Client: The target is the arsenate reductase ArsC from Clostridia: MKIGYICIGNSCRSQMAEGLTNALENTDIEVYSAGTHPTMQVNPKAVKVMEEIGLDISMYRPKKLENIPDLDIVVTMGCGVECPMKLARYRIDWQIDDPVGKDIDFFRNTRNEIKNKVLDLLKQIEEGKYA

The starting minibinder is: RSRRRRLLRELRYRLLDIMVDFLEENPDEEIDEDIKEVFSIIGRAFFNEDALRRLAEDLRRIIAQTPADDPAHKLAQKLLDEYEKYVRELQ

Backbone model:
Amino acid sequence: MKIGYICIGNSCRSQMAEGLTNALENTDIEVYSAGTHPTMQVNPKAVKVMEEIGLDISMYRPKKLENIPDLDIVVTMGCGVECPMKLARYRIDWQIDDPVGKDIDFFRNTRNEIKNKVLDLLKQIEEGKYA
Amino acid sequence: RSRRRRLLRELRYRLLDIMVDFLEENPDEEIDEDIKEVFSIIGRAFFNEDALRRLAEDLRRIIAQTPADDPAHKLAQKLLDEYEKYVRELQ
Repeated sequence: MKIGYICIGNSCRSQMAEGLTNALENTDIEVYSAGTHPTMQVNPKAVKVMEEIGLDISMYRPKKLENIPDLDIVVTMGCGVECPMKLARYRIDWQIDDPVGKDIDFFRNTRNEIKNKVLDLLKQIEEGKYA
Repeated sequence: RSRRRRLLRELRYRLLDIMVDFLEENPDEEIDEDIKEVFSIIGRAFFNEDALRRLAEDLRRIIAQTPADDPAHKLAQKLLDEYEKYVRELQ
């Protein structure tokens, strides 16, 4: 099964979601992330808040949608992004506020919100929702 | 799916949840080097099978080098208890 996390910059929310998914599931799920307008690097505050919980995403790189395969599930972050270029059997929108330009506590809250949504998604997949 | 895979995912979830709860409960204290080491131990165990196999040994080292009332000692003990429960459930 292939899951992709999409936001505009692929520097914060989608990278944290990729990192958390990799930490919690590493056998039957291939996880990707991309942006419609990817930045040059993962946001340093995203790297920091993930490091706080023992997860290293410092080597992750922002990517364009065209650089990831077709997906089974695409998850968007509520930034008004349209993703017609990447076909997926299922589309989910989490509507997570953009932390760019905010302080570290905002990033911690975003990380925690994404953690909970990733856990819920993985449980739904296990229960057969996206078969 | 494999019972082992489900139990491991549940373990990882519980470990992650414990670490997040710890950070939320201790926002005003500097996270010291022993706590950072505990988080690093857990993070490596998410991605490396050898690190997962050594998890109990690494956490016991932190427990042995810290006083019983130290937050790092208590955190490491709580995480070790979850890991040992997972090991028993694999039997």

Consultant: All structures and binding effects here are predicted by computation, not measured in a laboratory.

Client: What does L16M+D17G+F47L do to the binder?

Consultant: On the first helix, L16 rests against target L24, I53 and K115, and D17 forms a salt bridge with K115. On the second, F47 contacts target N22, A23 and L55. The variant is expected to hurt, and it has no reliable docked position. Glycine removes a charge pair and tends to loosen helices, a plausible cause among several.

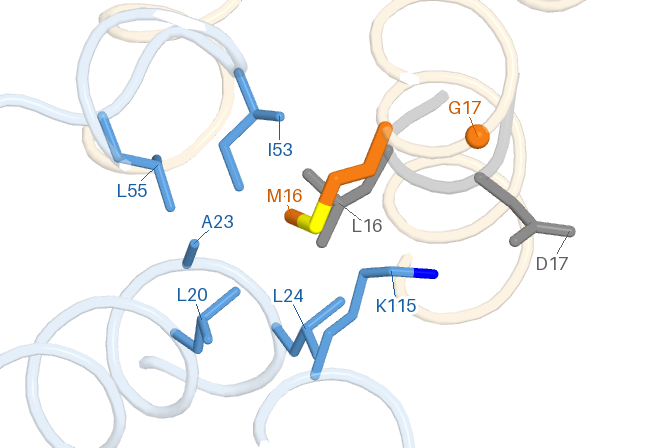
L16M and D17G near target L24, I53 and K115, with old side chains gray, new ones orange and target residues blue. The close-ups each come from a single predicted structure, whose polar contacts are dashed; the description keeps to bonds found in a majority of the models.

Client: What about G43Y+F46M, on the second helix?

Consultant: G43 grazes target G54, while F46 lies against target A23 and L55. Predicted affinity decreases sharply, and the binder's placement becomes uncertain. There may be no room for a tyrosine ring where glycine sits.

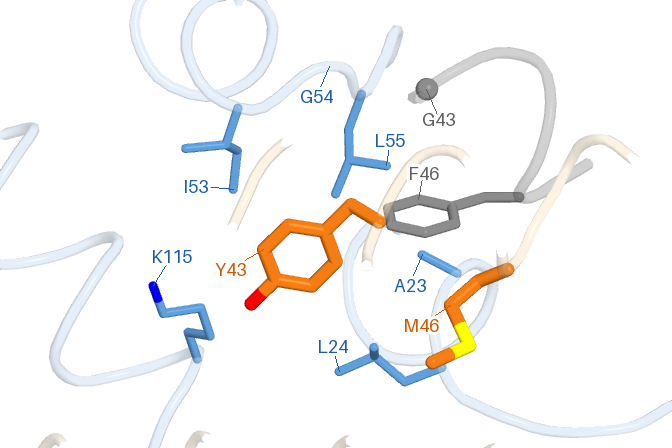
G43Y and F46M near target A23, G54 and L55.

Client: And R12Q+V20Y+F46M?

Consultant: Besides the F46 contacts, this involves R12, which touches target L24 and hydrogen-bonds to N26, and V20, which leans on target K115. This is a far poorer predicted binder, without a trustworthy pose. Tyrosine could crowd the space valine fills, though F46M, shared with the previous variant, is also suspect.

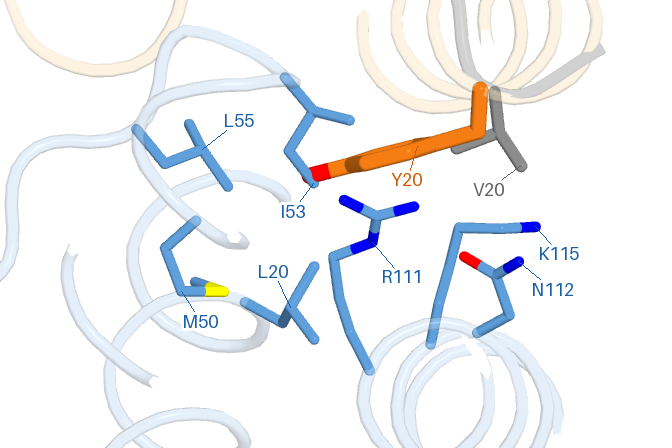
V20Y laid onto the earlier design's pose, near target R111, N112 and K115.

Client: How does R12K+Y13F fare?

Consultant: R12 meets target L24 and N26, and its neighbour Y13 contacts target L119. The modelled interface improves greatly, so this replaces the starting design as the reference, the best so far. K12 keeps both contacts and adds a hydrogen bond to the backbone of target A23. F13 reaches target L24, L119 and L122, although binder F39 loses touch with target E52. A ring without a hydroxyl probably suits this leucine patch, but either change could supply the gain.

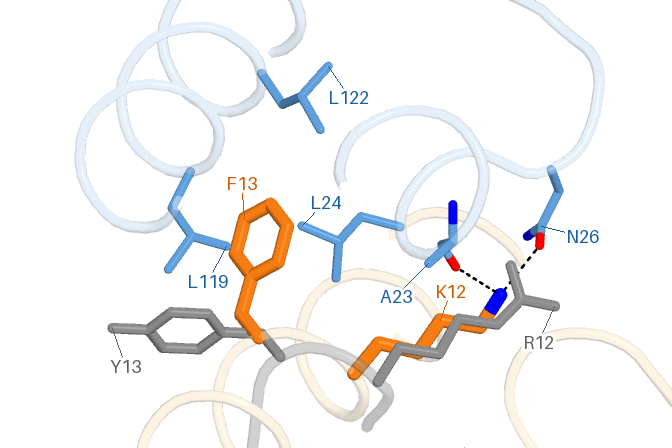
R12K and Y13F beside target A23, L24, N26, L119 and L122.

Client: What happens with F13R+K36M+F47E?

Consultant: F13 covers those leucines, F47 touches target N22, A23 and L55, and K36 has no lasting target contact. Predicted affinity decreases. R13 retains only L119, E47 merely brushes target D56, and M36 stays out of contact. Replacing aromatic rings with charges likely leaves hydrophobic surface poorly covered.

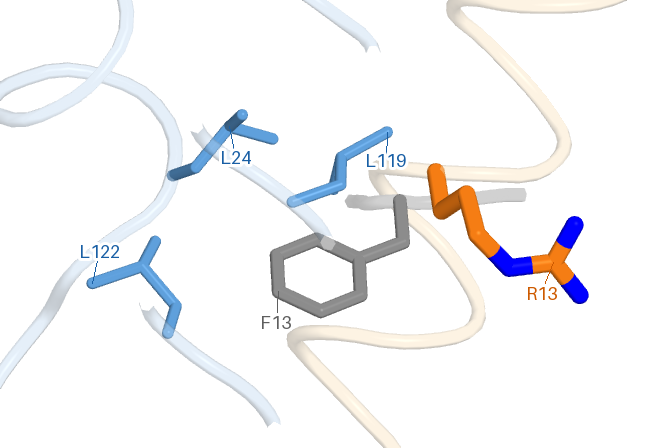
F13R beside target L24, L119 and L122.

Client: How about R6H+L16R+E24D?

Consultant: Binder R6 pairs with target E126, L16 sits among target L24, I53 and K115, and binder E24 hydrogen-bonds to target N112. The modelled interface deteriorates badly, with no dependable pose. Arginine would bring positive charge into a largely nonpolar site beside K115, and the shorter histidine and aspartate may miss their partners.

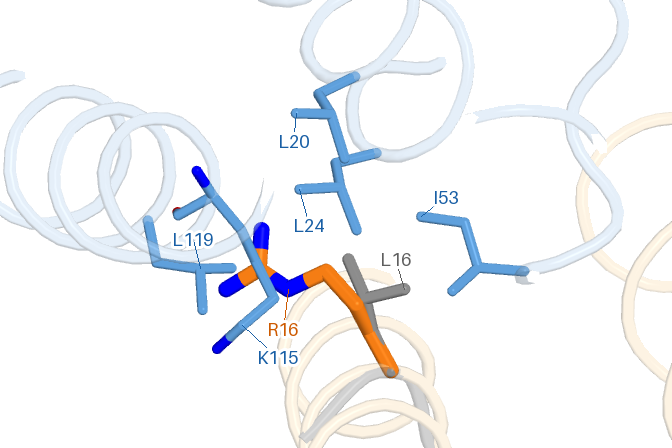
L16R laid onto the earlier design's pose, near target L24, I53 and K115.

Client: And L16F+D28F?

Consultant: L16 occupies that same site, while binder D28, in a loop, makes a salt bridge with target R108. The pair is expected to hurt considerably. F16 keeps I53 and K115 but trades target L24 for L20 and L55. F28 meets target E52 instead of R108, and binder E24 loses its bond to N112. The new contacts apparently cannot repay the lost polar links, or the larger ring shifts the helix.

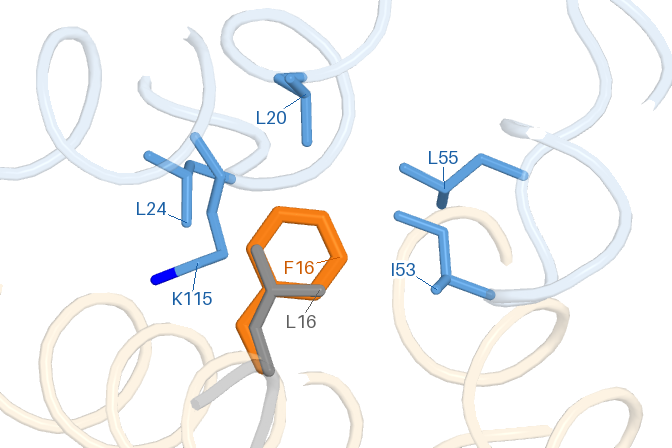
L16F among target L20, L24, I53, L55 and K115.

Client: What comes of F47L+N48D+E49P?

Consultant: F47 touches target N22, A23 and L55. N48, in the following loop, and E49, opening the third helix, have no stable target contacts. This is a better predicted binder and becomes the reference. L47 holds only A23, and D48 and P49 stay off the target, so contacts do not explain the gain. Aspartate followed by proline often stabilizes the start of a helix, which may apply here.

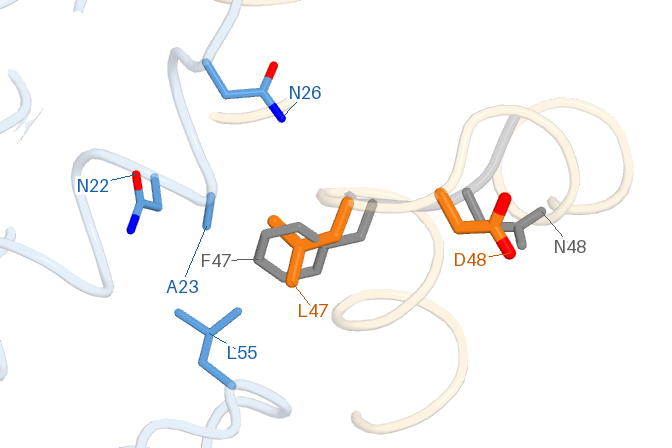
F47L and N48D near target N22, A23 and L55.

Client: What about D21A+I31E?

Consultant: Neither D21, on the first helix, nor I31, in the loop after it, regularly touches the target. The modelled interface deteriorates. E31 gains a salt bridge with target K48, but binder D28 loses its bridge with R108. Binder E10 and E30 also come close to target E126 and E52, respectively. That repulsion and the lost bridge may outweigh the new one.

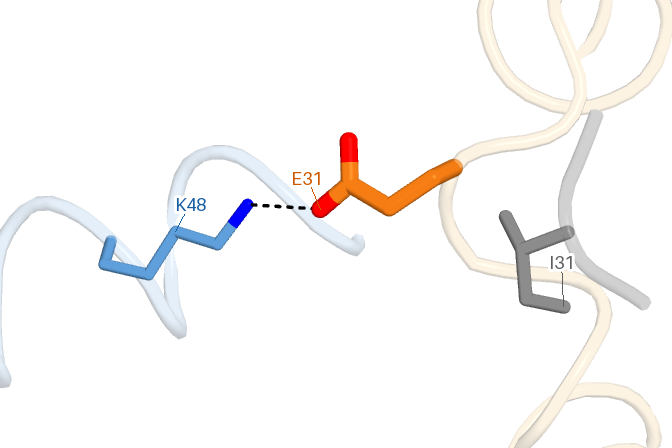
I31E near target K48, with the old binder laid onto the new pose.

Client: And M19Y+D28N?

Consultant: M19 lightly touches target I53, and binder D28 pairs with target R108. Predicted affinity decreases steeply, and no convincing pose emerges. Asparagine lacks the charge for that bridge, and tyrosine may be too bulky beside I53.

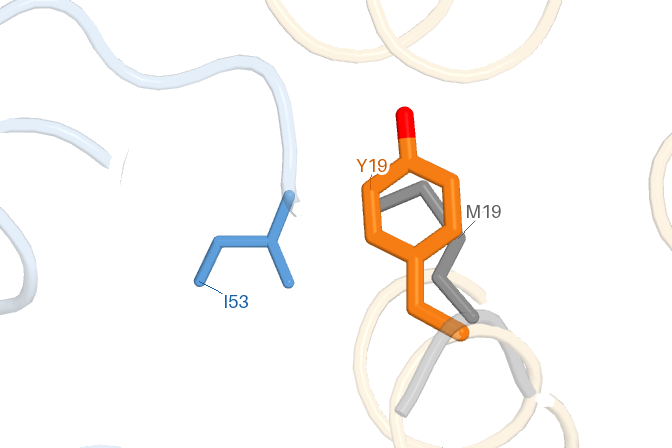
M19Y beside target I53.

Client: How does K12R+E37K+R53P turn out?

Consultant: K12 bonds to the target's A23 backbone and lies against L24. Binder E37 and R53, on the second and third helices, make no sustained target contact. The result is a much poorer predicted binder. R12 only skims target A23, L24 and N26, and binder L47 loses A23. Lysine may fit better than arginine, but proline within the third helix could also distort the fold.

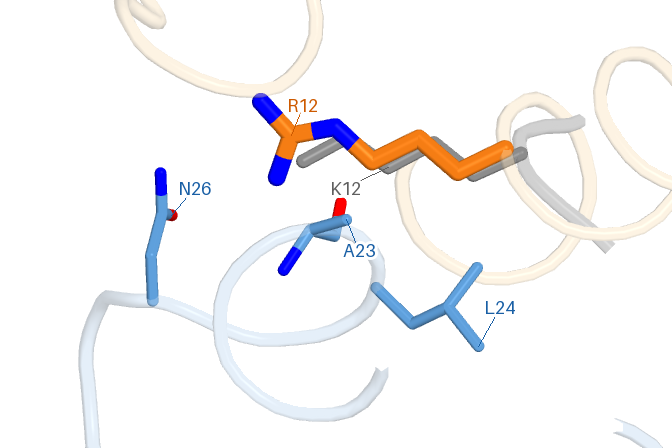
K12R near target A23, L24 and N26.

Client: What does K12D+D17N+M19L do?

Consultant: K12 engages target A23 and L24, D17 pairs with target K115, and M19 grazes target I53. These changes are expected to hurt substantially, and the docking is uncertain. Aspartate cannot donate lysine's hydrogen bond, and asparagine gives up the charge facing K115, so either loss could matter.

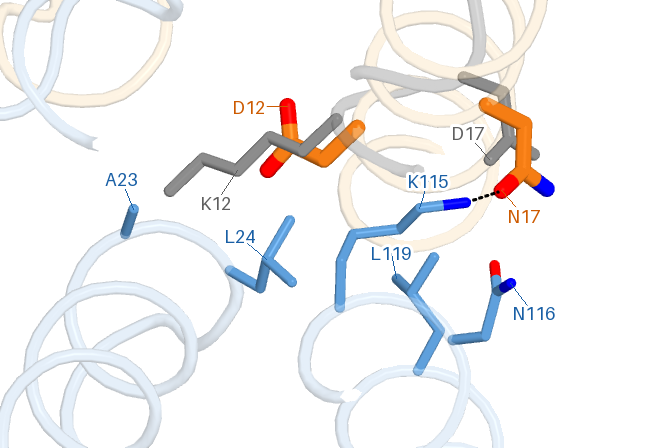
K12D and D17N near target A23, L24 and K115.

Client: What about R5Y+R9Y?

Consultant: Early in the first helix, R5 forms a salt bridge with the target's D28, and R9 with target E25 and E126. The modelled interface deteriorates severely, leaving no credible pose. Neutral rings probably suit this acidic region poorly.

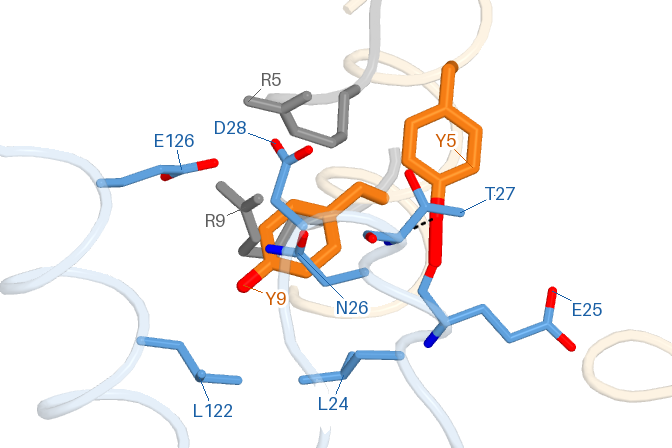
R5Y and R9Y near target E25, D28 and E126.

Client: And R5A+L47I?

Consultant: R5 pairs with the target's D28, and L47 touches target A23. Predicted affinity is essentially unchanged, so the reference stays. A5 just brushes target N26 and T27, binder L8 picks up N26, and I47 keeps A23. The R5 bridge thus looks dispensable, suggesting that the previous variant suffers from losing R9 or from tyrosine's bulk.

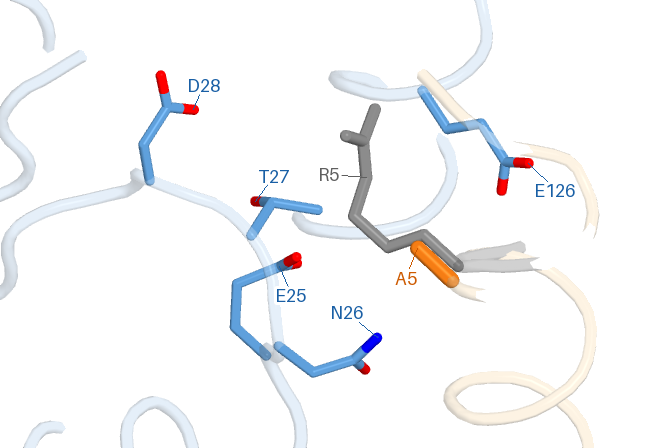
R5A near target N26, T27 and D28.

Client: What happens with M19Q+L23Q+F46E?

Consultant: M19 skims target I53, binder L23 rests on target E52, and F46 on target A23. Predicted affinity decreases markedly, and the binder cannot be placed with confidence. All are swaps from nonpolar to polar, which may weaken both the interface and the packing between the binder's helices.

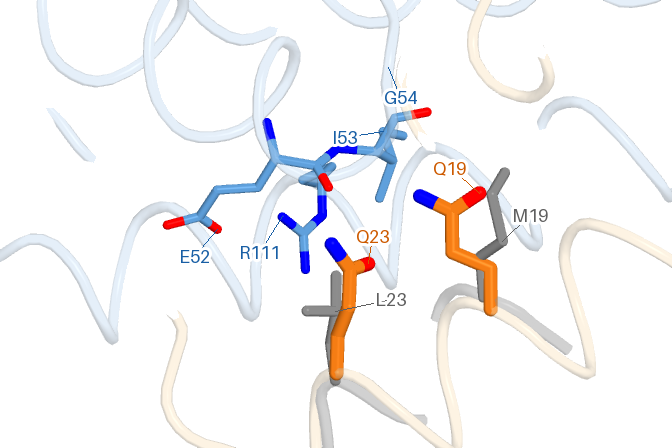
M19Q and L23Q laid onto the earlier design's pose, near target E52 and I53.

Client: How about E33P+F46L+D69S?

Consultant: F46 contacts target A23. Neither E33, on the second helix, nor D69, in a loop, holds a target contact. The variant is a far poorer predicted binder. L46 still touches A23 and binder F39 gains target E52, so the contacts offer no explanation. An effect on the binder's own structure is possible.

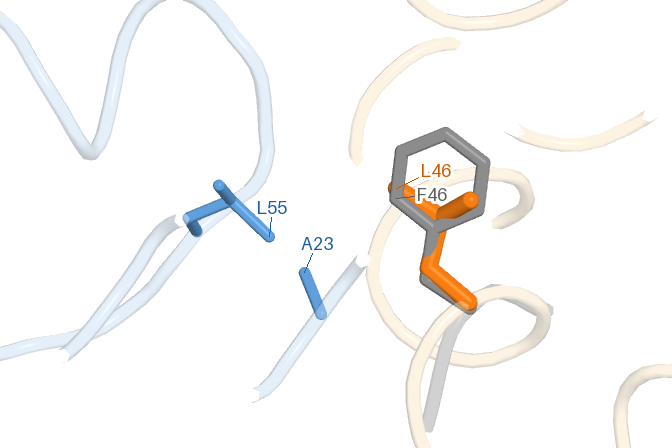
F46L near target A23 and L55.

Client: And L11A+F46L+L75A?

Consultant: F46 again starts against target A23, while L11 and L75, on the first and fourth helices, have no steady partner on the target. This combination is expected to help, and it becomes the reference. L46 keeps A23. Binder R9 gains contact with target L119, F13 with K115 and M19 with I53, while L16 loses I53. The smaller side chains may let the helices settle differently. Since F46L appears in both variants, the previous loss more likely involves E33P or D69S.

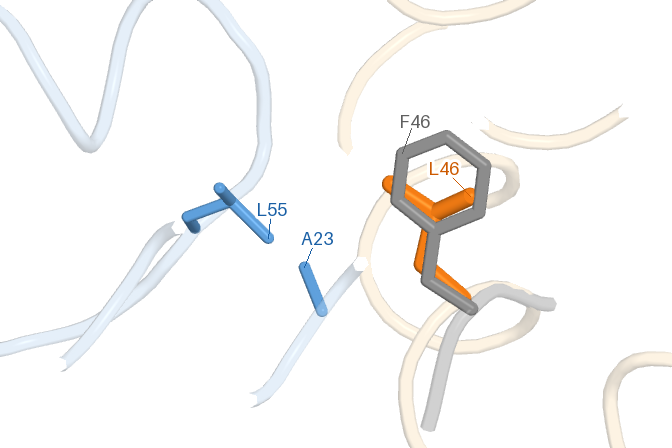
F46L beside target A23 and L55.

Client: What about K12M+F13Y+L46M?

Consultant: K12 bonds to the target's A23 backbone and touches L24, F13 lies against target L24, K115 and L119, and L46 meets A23. The modelled interface deteriorates greatly. M12 loses the hydrogen bond and only grazes L24, Y13 loses K115, and M46 keeps A23. Methionine has no amine to offer the backbone, a likely cost, and tyrosine's hydroxyl may add another.

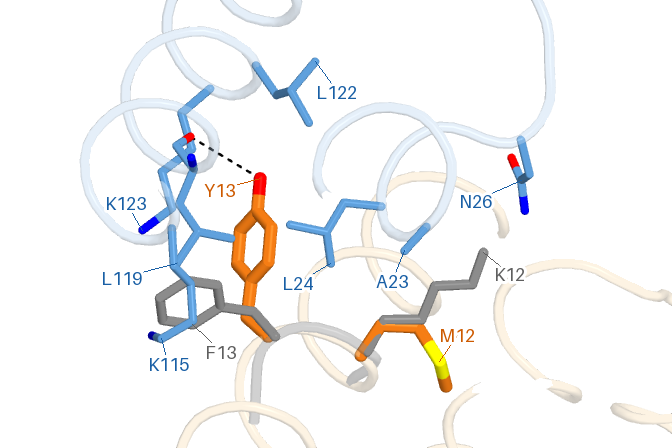
K12M and F13Y near target A23, L24, K115 and L119.

Client: Which design comes out best overall?

Consultant: The one carrying L11A+R12K+Y13F+F46L+F47L+N48D+E49P+L75A. It is a far better predicted binder than the start, with a confidently modelled interface.

Its sequence is: RSRRRRLLREAKFRLLDIMVDFLEENPDEEIDEDIKEVFSIIGRALLDPDALRRLAEDLRRIIAQTPADDPAHKAAQKLLDEYEKYVRELQ

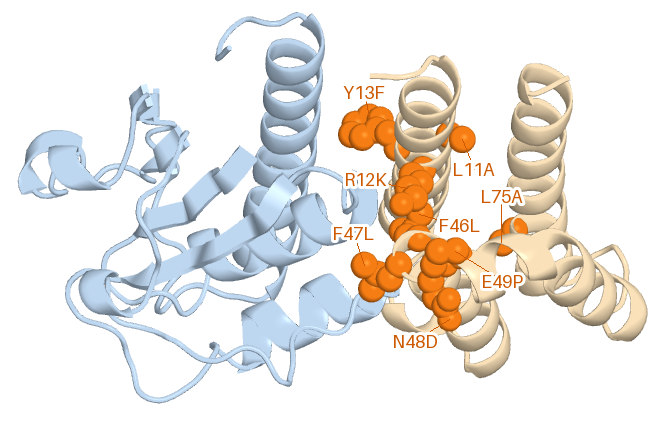
The final complex, with the target pale blue, the binder pale orange and side chains that differ from the start as orange spheres.

Client: So what does this target want from a binder?

Consultant: The predictions favor a helix with a nonpolar centre and matching charges around it, though changes made in groups leave individual credit uncertain. Binder F13 and L16 cover target L24 and K115, with F13 also reaching L119, while lysine at 12 bonds to the target's A23 backbone. Nonpolar V20, M19 and L23 extend the binder's face over target K115, I53 and E52. On the second helix, leucines at 46 and 47 suffice against target A23, and isoleucine appears acceptable at 47.

Around this centre, the predictions favor arginine at binder position 9 facing target E126, and acidic residues at 17, 24 and 28 facing target K115, N112 and R108. The charge at binder position 5 seems optional.

They argue against charges at binder positions 13, 16, 46 and 47, bulky rings at 16, 19, 20 and 43, and replacing K12 or removing the charges of binder D17 and D28. Proline appears tolerated at the start of the third helix, but is best avoided further inside it.